# Fitting a nanobody to a DUF995 domain

This site on a DUF995 domain-containing protein from Caulobacteraceae poses a mixed chemical problem. Its strands carry aromatic and aliphatic side chains, while its loops present prolines and charged arginines. A binder has to cover greasy surface while accommodating polar groups that would otherwise sit in water.

Target sequence: MLFATLTAALMLQAAPTAADLAPAFGNTLLSTYPDGRTARMWLQPAGRFEGRGRRGGLSSGVWRVRDGQVCFSQRRPVPLPGSFCTPIVKGGVGTAWTAKAVTGETIRVQLVAGR

Starting nanobody (VHH) sequence: QLQLVESGGGLVQPGGSLRLSCEASGFTFSGLDFGWYRQAPGKQRELVAFIPTDGSTNYADSVKGRFTISRDNAKNTVYLQMNSLRPEDTAIYYCAAVLRDPLWFEVYWGKGTPVTVSS

Here is the predicted structure of the unmutated complex.
């Protein structure tokens, strides 16, 4: 009964929108890999992003929100075809979650204050 | 660490064919997207062909119908078959491997293999 009630309440919540990304503006999405290396992403309100990968490489491009996901299209250092989308996680600075790398590694992602 | 080694470039006459190879090592090949990019002197590096892990392909308009990208996961190798070559295809051709993490893309480059198309 309690689990079914909690599940139903979560299923009734509105899907994330572009407004749910506002806490990230001016802050850092920090990804921490099992080997201790980090990647960083910075979102801007005008739909641009910058990032630094776990090997120090820099990238930039555009983002858009679609179906509760934020979708990234890399423009620099070279354009990549298509986009990559990840679910929007609601919450302010300090919010953390896990995701999977393409290699199967579990990555810890956290919204941290500042650049 | 991921290493990419291109081969198969050279001098060829207009209308000719070349097959480029890119052998990848040091990472799980089947988990990577691959592309061929090219850079002519004085120009920016541009996409030629792209093949993600699901095998769907993408081509620059200038090479559609002439070039074919393919991958052989058992041999850890990506190929670019180039047919009906034109002088404007002259460039250094680079293999690129793309690692797609949830909030990050990493692009790894080979050293390049030169292709010259001239009479």
């Amino acid at each position: 009964m309690l689990f079914a009630t909690l599940t139903a309440a979560l299923m009734l919540q509105a899907a994330p929108t572009a407004a749910d990304l506002a806490p990230a503006f001016g802050n850092t999405l920090l990804s921490t890999y099992p080997d201790g290396r980090t990647a960083r992403m910075w979102l801007q309100p005008a739909g641009r992003f910058e990032g630094r990968g776990r090997r120090g490489g820099l990238s930039s491009g555009v983002w858009r929100v679609r179906d509760g996901q934020v979708c990234f299209s890399q423009r620099r250092p070279v354009p990549l075809p298509g986009s990559f989308c990840t679910p929007i996680v609601k919450g302010g600075v300090g919010t953390a979650w896990t995701a999977k790398a393409v290699t199967g590694e579990t990555i810890r992602v956290q919204l941290v204050a500042g650049r | 660490q991921l290493q990419l080694v291109e081969s198969g470039g050279g001098l060829v006459q207009p209308g000719g064919s070349l097959r480029l190879s890119c052998e990848a090592s040091g990472f799980t090949f089947s988990g990577l997207d691959f592309g061929w990019y090219r850079q002519a002197p004085g120009k920016q590096r541009e996409l030629v062909a792209f093949i993600p892990t699901d095998g769907s392909t993408n081509y620059a308009d200038s090479v559609k119908g002439r070039f074919t990208i393919s991958r052989d996961n058992a041999k850890n190798t990506v190929y670019l078959q180039m047919n009906s070559l034109r002088p404007e295809d002259t460039a250094i051709y680079y293999c690129a491997a793309v690692l797609r993490d949830p909030l990050w893309f990493e692009v790894y480059w080979g050293k390049g293999t030169p292709v010259t198309v001239s009479s």

Every structure and binding effect described here comes from computation, not experiment. Residues are numbered sequentially along each chain, without an antibody numbering scheme. Each step is compared with the baseline, the best design so far.

## Step 1: D101L

Q: Does D101L make the nanobody bind the target better?

A: Yes, predicted binding goes up sharply. In the binder's CDR3 loop, Asp101 hydrogen-bonds to target Tyr33, forms a salt bridge with target Arg54 and touches target Ala101 and Ile107. Leucine keeps only the packing against Tyr33, while binder Glu106 gains contact with Arg54 and other CDR3 contacts shift. Stripping water from the carboxylate probably costs more than its polar bonds repay. The edit joins the baseline.

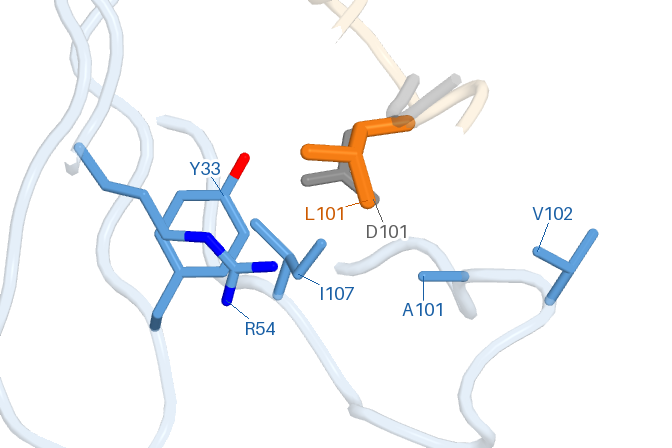
D101L, with the old side chain gray, the new one orange, and target Tyr33, Arg54, Ala101 and Ile107 blue. Dashes in these pictures mark polar contacts in a single prediction; the description keeps to bonds found in a majority of the models.

## Step 2: P52F

Q: Is binding better after P52F, or not?

A: Better, the prediction says. Binder Pro52, in CDR2, has no lasting contact with the target. Phenylalanine reaches target Pro81, and binder Leu103 picks up target Thr86. Aromatic faces pair well with proline rings, which may explain the gain. The edit is carried forward.

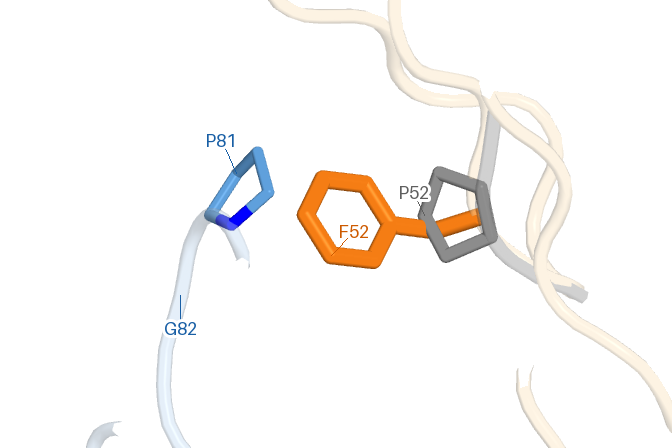
P52F beside target Pro81 and Gly82.

## Step 3: V107T

Q: Does V107T raise binding?

A: It doesn't; computed binding is flat. Binder Val107, in CDR3, rests against target Leu80 and makes a backbone hydrogen bond to target Arg55. Threonine only grazes both, and binder Phe105 loses target Gln74. The contacts don't explain why this costs so little. Valine stays.

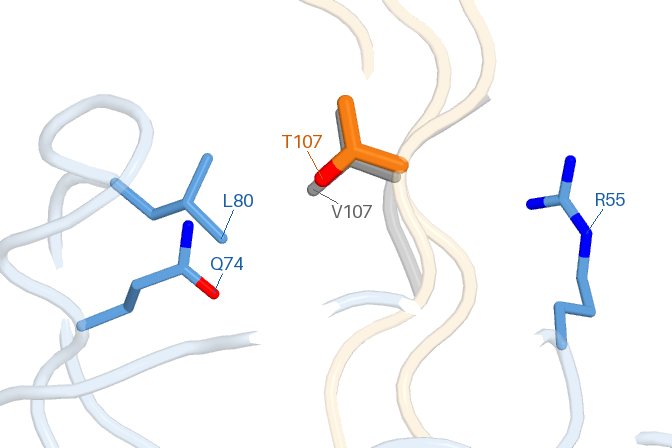
V107T with target Arg55, Gln74 and Leu80.

## Step 4: L101E and E106D

Q: Do L101E and E106D improve recognition of the target?

A: No, predicted recognition worsens. Where leucine simply packs, binder Glu101 adds a hydrogen bond to target Tyr33 and a salt bridge to target Arg54. Binder Asp106 bridges to target Arg55 as well as Arg54 but gives up glutamate's packing, and binder Leu103 loses target Thr86. Step 1 makes the acid at 101 the likelier culprit, though neither edit is isolated. The baseline stands.

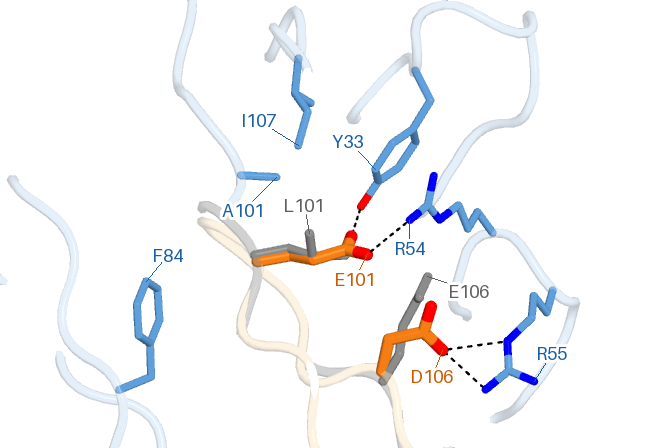
L101E and E106D near target Tyr33, Arg54 and Arg55.

## Step 5: G31W and W104N

Q: Is the variant with G31W and W104N worth synthesizing for tighter binding?

A: Likely yes, since predicted binding improves. In the binder's CDR1, Gly31 hardly reaches target Val102, whereas tryptophan covers both Val102 and Thr103. In CDR3, Trp104 lies against target Met41, Gly51, Arg52, Gly53 and Ser59, whereas asparagine makes only glancing contacts.

Binder Leu103 gains target Met41, while binder Phe27 and Arg100 lose target Thr103 and Phe84, respectively. The new CDR1 packing may help, as may extra room for Leu103, but the credit belongs to the pair. Both edits enter the baseline.

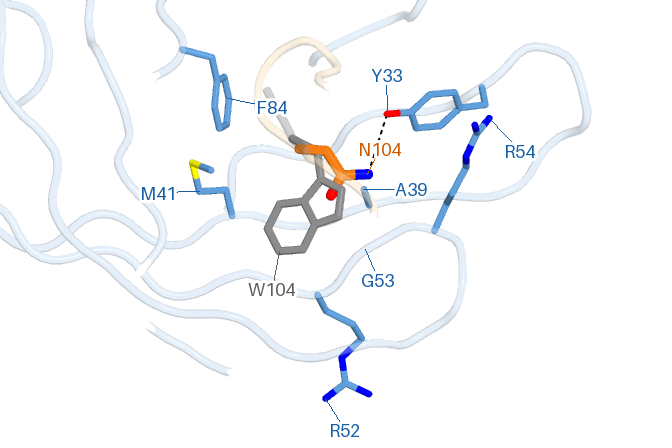
W104N among target Tyr33, Met41, Arg52, Gly53 and Arg54.

## Step 6: F52Y

Q: Hypothetically, would F52Y make binding worse or better?

A: Worse, as modelled. Binder Phe52 sits against target Pro81 and Gly82. Tyrosine trades that packing for a hydrogen bond to the Pro81 backbone. Satisfying the hydroxyl seems to pull the ring from a more useful position. Phenylalanine stays.

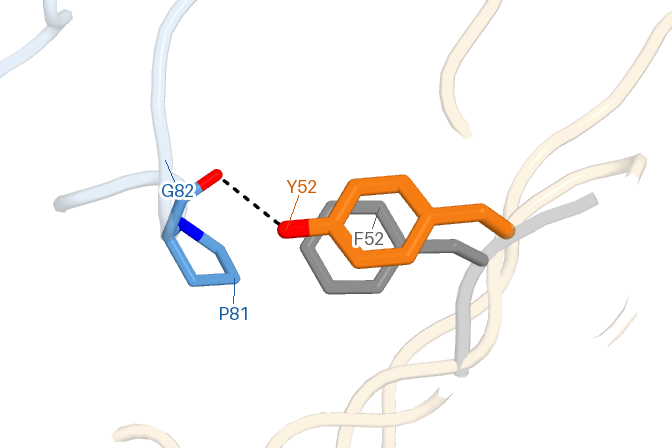
F52Y next to target Pro81 and Gly82.

## Step 7: W31D and F52Y

Q: Do W31D and F52Y make the nanobody bind better?

A: No, it is predicted to bind worse. Binder Tyr52 again swaps packing for a hydrogen bond. Binder Asp31 keeps target Val102 but loses Thr103, which binder Phe27 takes back. An acid may suit this patch poorly, but F52Y is harmful alone, so the share of W31D is unclear. Neither edit is kept.

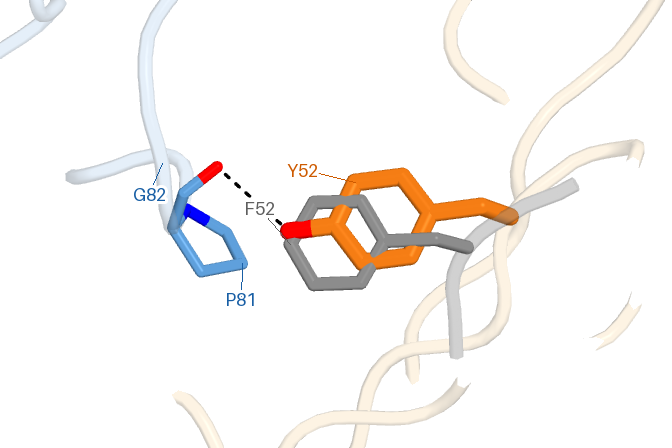
F52Y with target Pro81 and Gly82.

## Step 8: N104M and F105H

Q: Is binding better after N104M and F105H, or not?

A: Not better; the prediction is about unchanged. Unlike asparagine, binder Met104 settles against target Met41, Gly51 and Arg52. Binder His105 retains phenylalanine's contacts with target Leu80 and Phe84 but drops Gln74, and binder Glu106 gains target Arg55. The edits may cancel, or each may matter little. The baseline stands.

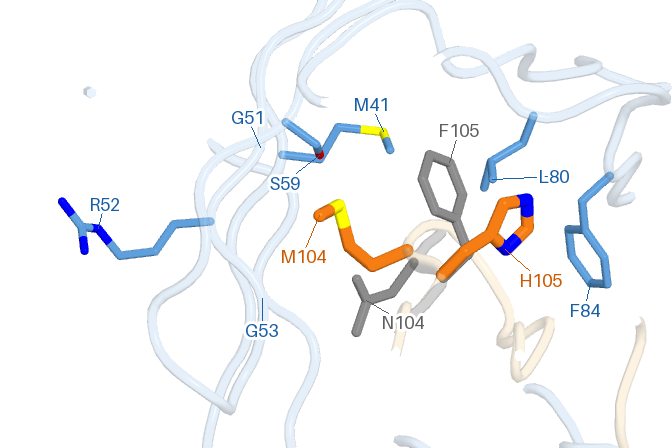
N104M and F105H with target Met41, Gly51, Arg52, Leu80 and Phe84.

## Step 9: N104Y

Q: Does N104Y raise binding?

A: It doesn't; predicted binding stays level. Binder Asn104 merely brushes target Tyr33, Ala39, Gly53 and Arg54. Tyrosine presses against them and hydrogen-bonds to the Arg54 backbone, while binder Glu106 gains target Arg55. Extra contact here apparently brings little net benefit. Asparagine stays.

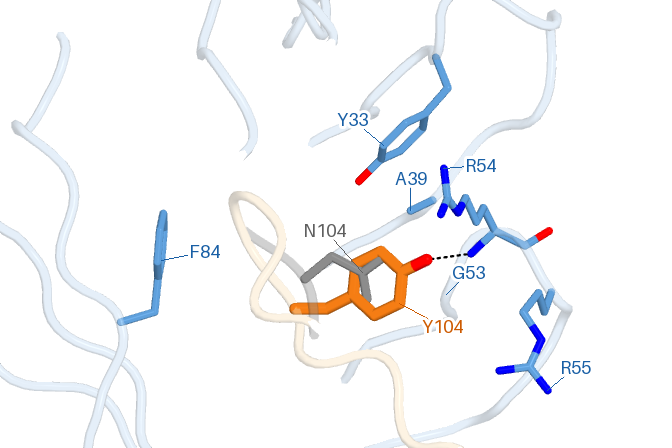
N104Y among target Tyr33, Ala39, Gly53 and Arg54.

## Step 10: F52Y and L99V

Q: Do F52Y and L99V improve recognition of the target?

A: No, modelled recognition worsens. Binder Tyr52 once more bonds to the target's Pro81 backbone at the expense of packing. In CDR3, binder Leu99 leans on target Thr103, which the shorter valine scarcely reaches. F52Y could account for the decline, leaving the effect of L99V uncertain. Both are set aside.

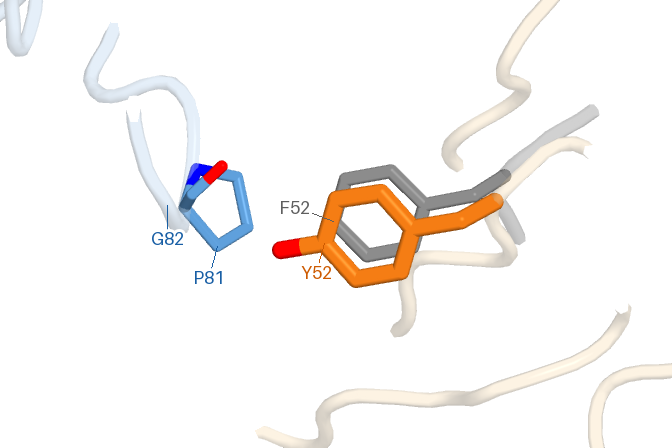
F52Y alongside target Pro81 and Gly82.

## Step 11: Y108V

Q: Is the Y108V variant worth synthesizing for tighter binding?

A: Probably not; computed binding looks unchanged. Binder Tyr108, at the end of CDR3, lies against target Arg55, and valine nearly loses touch with it. Aromatic rings often pair well with arginine, but this pairing seems to contribute little. The baseline keeps tyrosine.

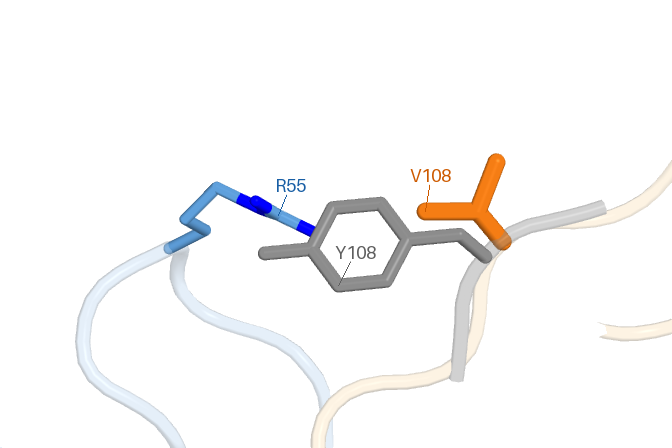
Y108V beside target Arg55.

## Step 12: L103P

Q: Would L103P make binding worse or better?

A: Worse, by prediction. Binder Leu103 nestles among Leu29, Met41, Phe72 and Val109 on the target's strands, a hydrophobic patch that proline only skims. Binder Phe52, Leu99 and Pro102 also lose target Gly82, Thr103 and Ile107, respectively. Proline probably underfills the patch and constrains CDR3 as well. Leucine stays.

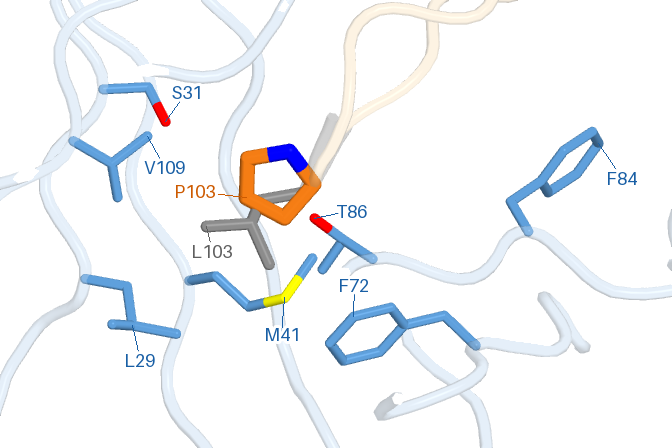
L103P among target Leu29, Met41, Phe72 and Val109.

## Step 13: W31Y

Q: Does W31Y make the nanobody bind better?

A: No, predicted binding stays about the same. Binder Tyr31 covers target Val102 and Thr103, as tryptophan does, which suggests that either aromatic ring supplies enough surface. Tryptophan remains in the baseline.

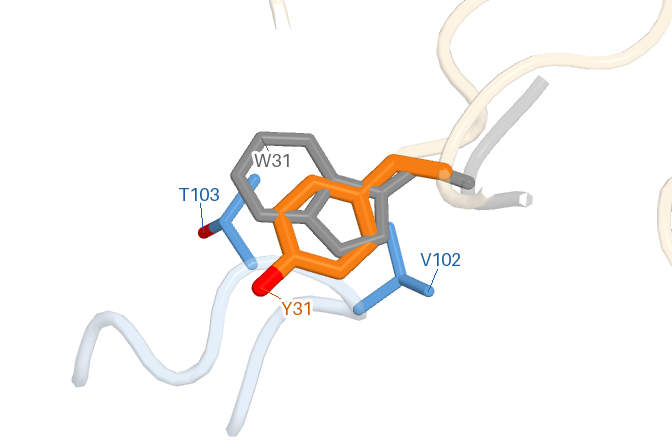
W31Y with target Val102 and Thr103.

## Step 14: R100E and Y108P

Q: Is binding better after R100E and Y108P, or not?

A: Not better; it is predicted to be far worse. In the baseline, binder Arg100 lightly touches target Ser83, Phe84 and Val102, and binder Tyr108 meets target Arg55. The variant cannot be placed reliably on the target, so its contacts offer no explanation. Charge reversal, a proline in the backbone, or both might disturb the shape of CDR3. Neither edit is kept.

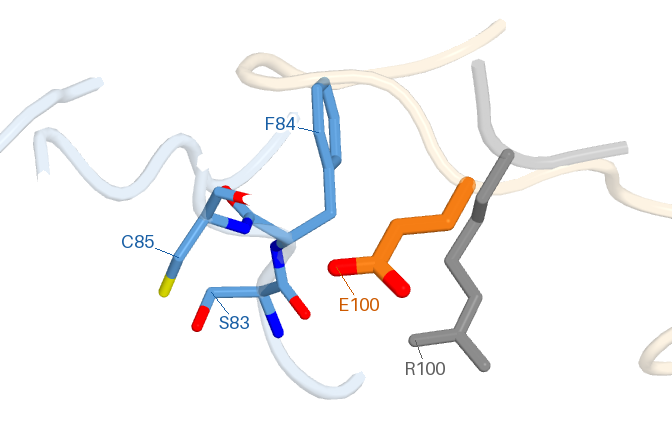
R100E, with the variant laid onto the baseline's pose, near target Ser83, Phe84 and Cys85.

## Step 15: N58F and L101Q

Q: Do N58F and L101Q raise binding?

A: They don't; modelled binding is flat. Binder position 58, in CDR2, contacts target Pro81 with either side chain, although binder Phe52 loses target Gly82. Binder Gln101 rests on target Tyr33 as leucine does. Unless the edits offset each other, position 101 seems to accept polarity provided it is uncharged. The baseline stands.

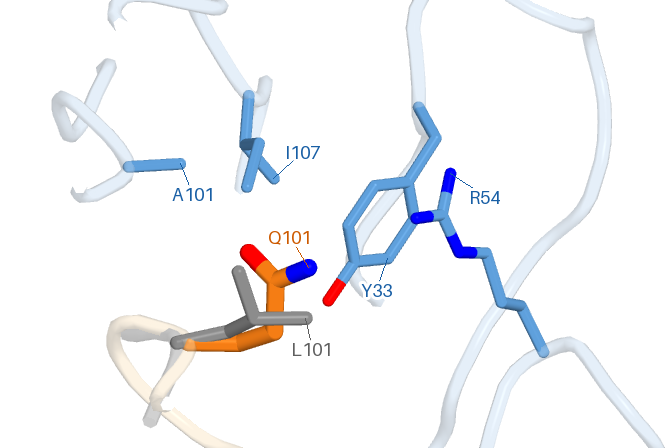
L101Q near target Tyr33, Arg54, Ala101 and Ile107.

## Step 16: N104E and E106D

Q: Do N104E and E106D improve recognition of the target?

A: No, predicted recognition is essentially unaffected. Binder Glu104 replaces faint contacts with packing on target Gly53 and hydrogen bonds to target Tyr33 and the Arg54 backbone. Binder Asp106 loses packing on Arg54 but adds a salt bridge to target Arg55. Binder Arg45 and Leu101 gain target Val78 and Arg54, respectively, while binder Val107 loses target Leu80. The new polar bonds may only repay the cost of shedding water. Neither edit is adopted.

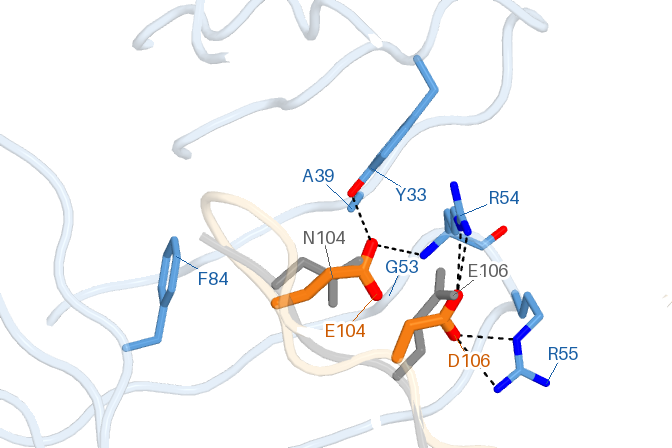
N104E and E106D with target Tyr33, Gly53, Arg54 and Arg55.

## Step 17: N104V

Q: Is the N104V variant worth synthesizing for tighter binding?

A: Probably not; expected binding is about the same. Like asparagine, binder Val104 only grazes target Tyr33 and Gly53, consistent with a tolerant position. Asparagine stays.

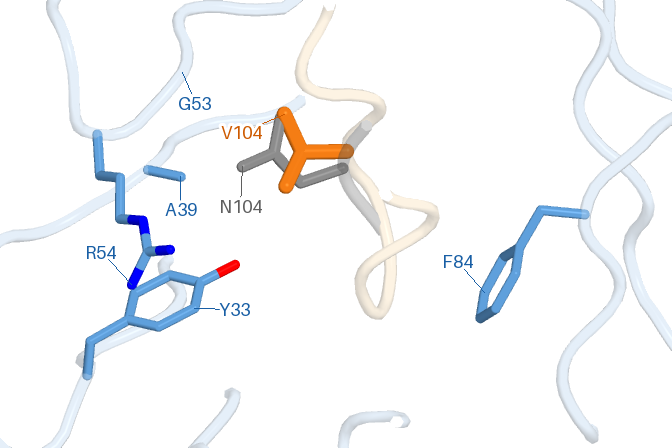
N104V near target Tyr33, Ala39, Gly53 and Arg54.

## The best design

The highest-ranked variant is the one from step 5, carrying G31W, P52F, D101L and W104N. It is predicted to bind far better than the starting design, and its interface is modelled with confidence.

Final sequence: QLQLVESGGGLVQPGGSLRLSCEASGFTFSWLDFGWYRQAPGKQRELVAFIFTDGSTNYADSVKGRFTISRDNAKNTVYLQMNSLRPEDTAIYYCAAVLRLPLNFEVYWGKGTPVTVSS

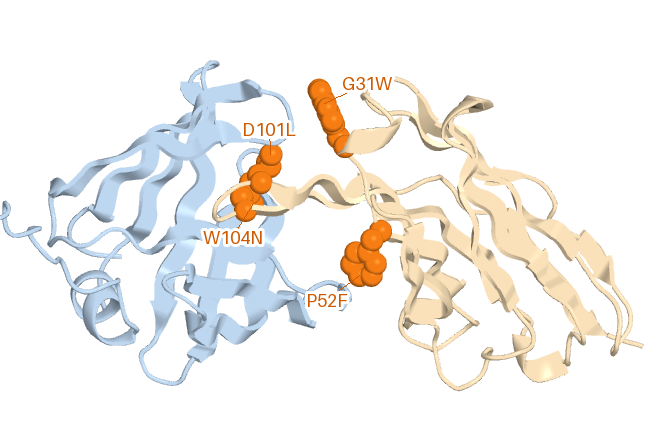
The final complex, with the target pale blue, the binder pale orange and the side chains that differ from the start as orange spheres.

## What this target wants from a binder

The predictions favor a largely nonpolar interface built around CDR3. Binder position 103 suits a hydrophobic side chain such as leucine, long enough to reach target Leu29, Met41, Phe72 and Val109. Position 101 suits an uncharged residue against target Tyr33: leucine, or possibly glutamine. In CDR2, position 52 favors phenylalanine against target Pro81 and Gly82. In CDR1, tryptophan and tyrosine serve about equally at position 31, over target Val102 and Thr103.

Binder Tyr37, Leu47, Phe50, Val98, Phe105 and Trp109 surround the target loop from Val78 to Pro81. Binder Pro102 meets the target's strands, and binder Glu106 pairs with target Arg54. No step isolates the worth of these contacts. Binder position 104 accepts asparagine, tyrosine or valine alike, and V107T and Y108V make little predicted difference.

The predictions argue against an acid at binder position 101, tyrosine at 52, proline at 103, and the combination of R100E with Y108P. At positions 52 and 101 especially, they favor plain packing over an added hydrogen bond or salt bridge.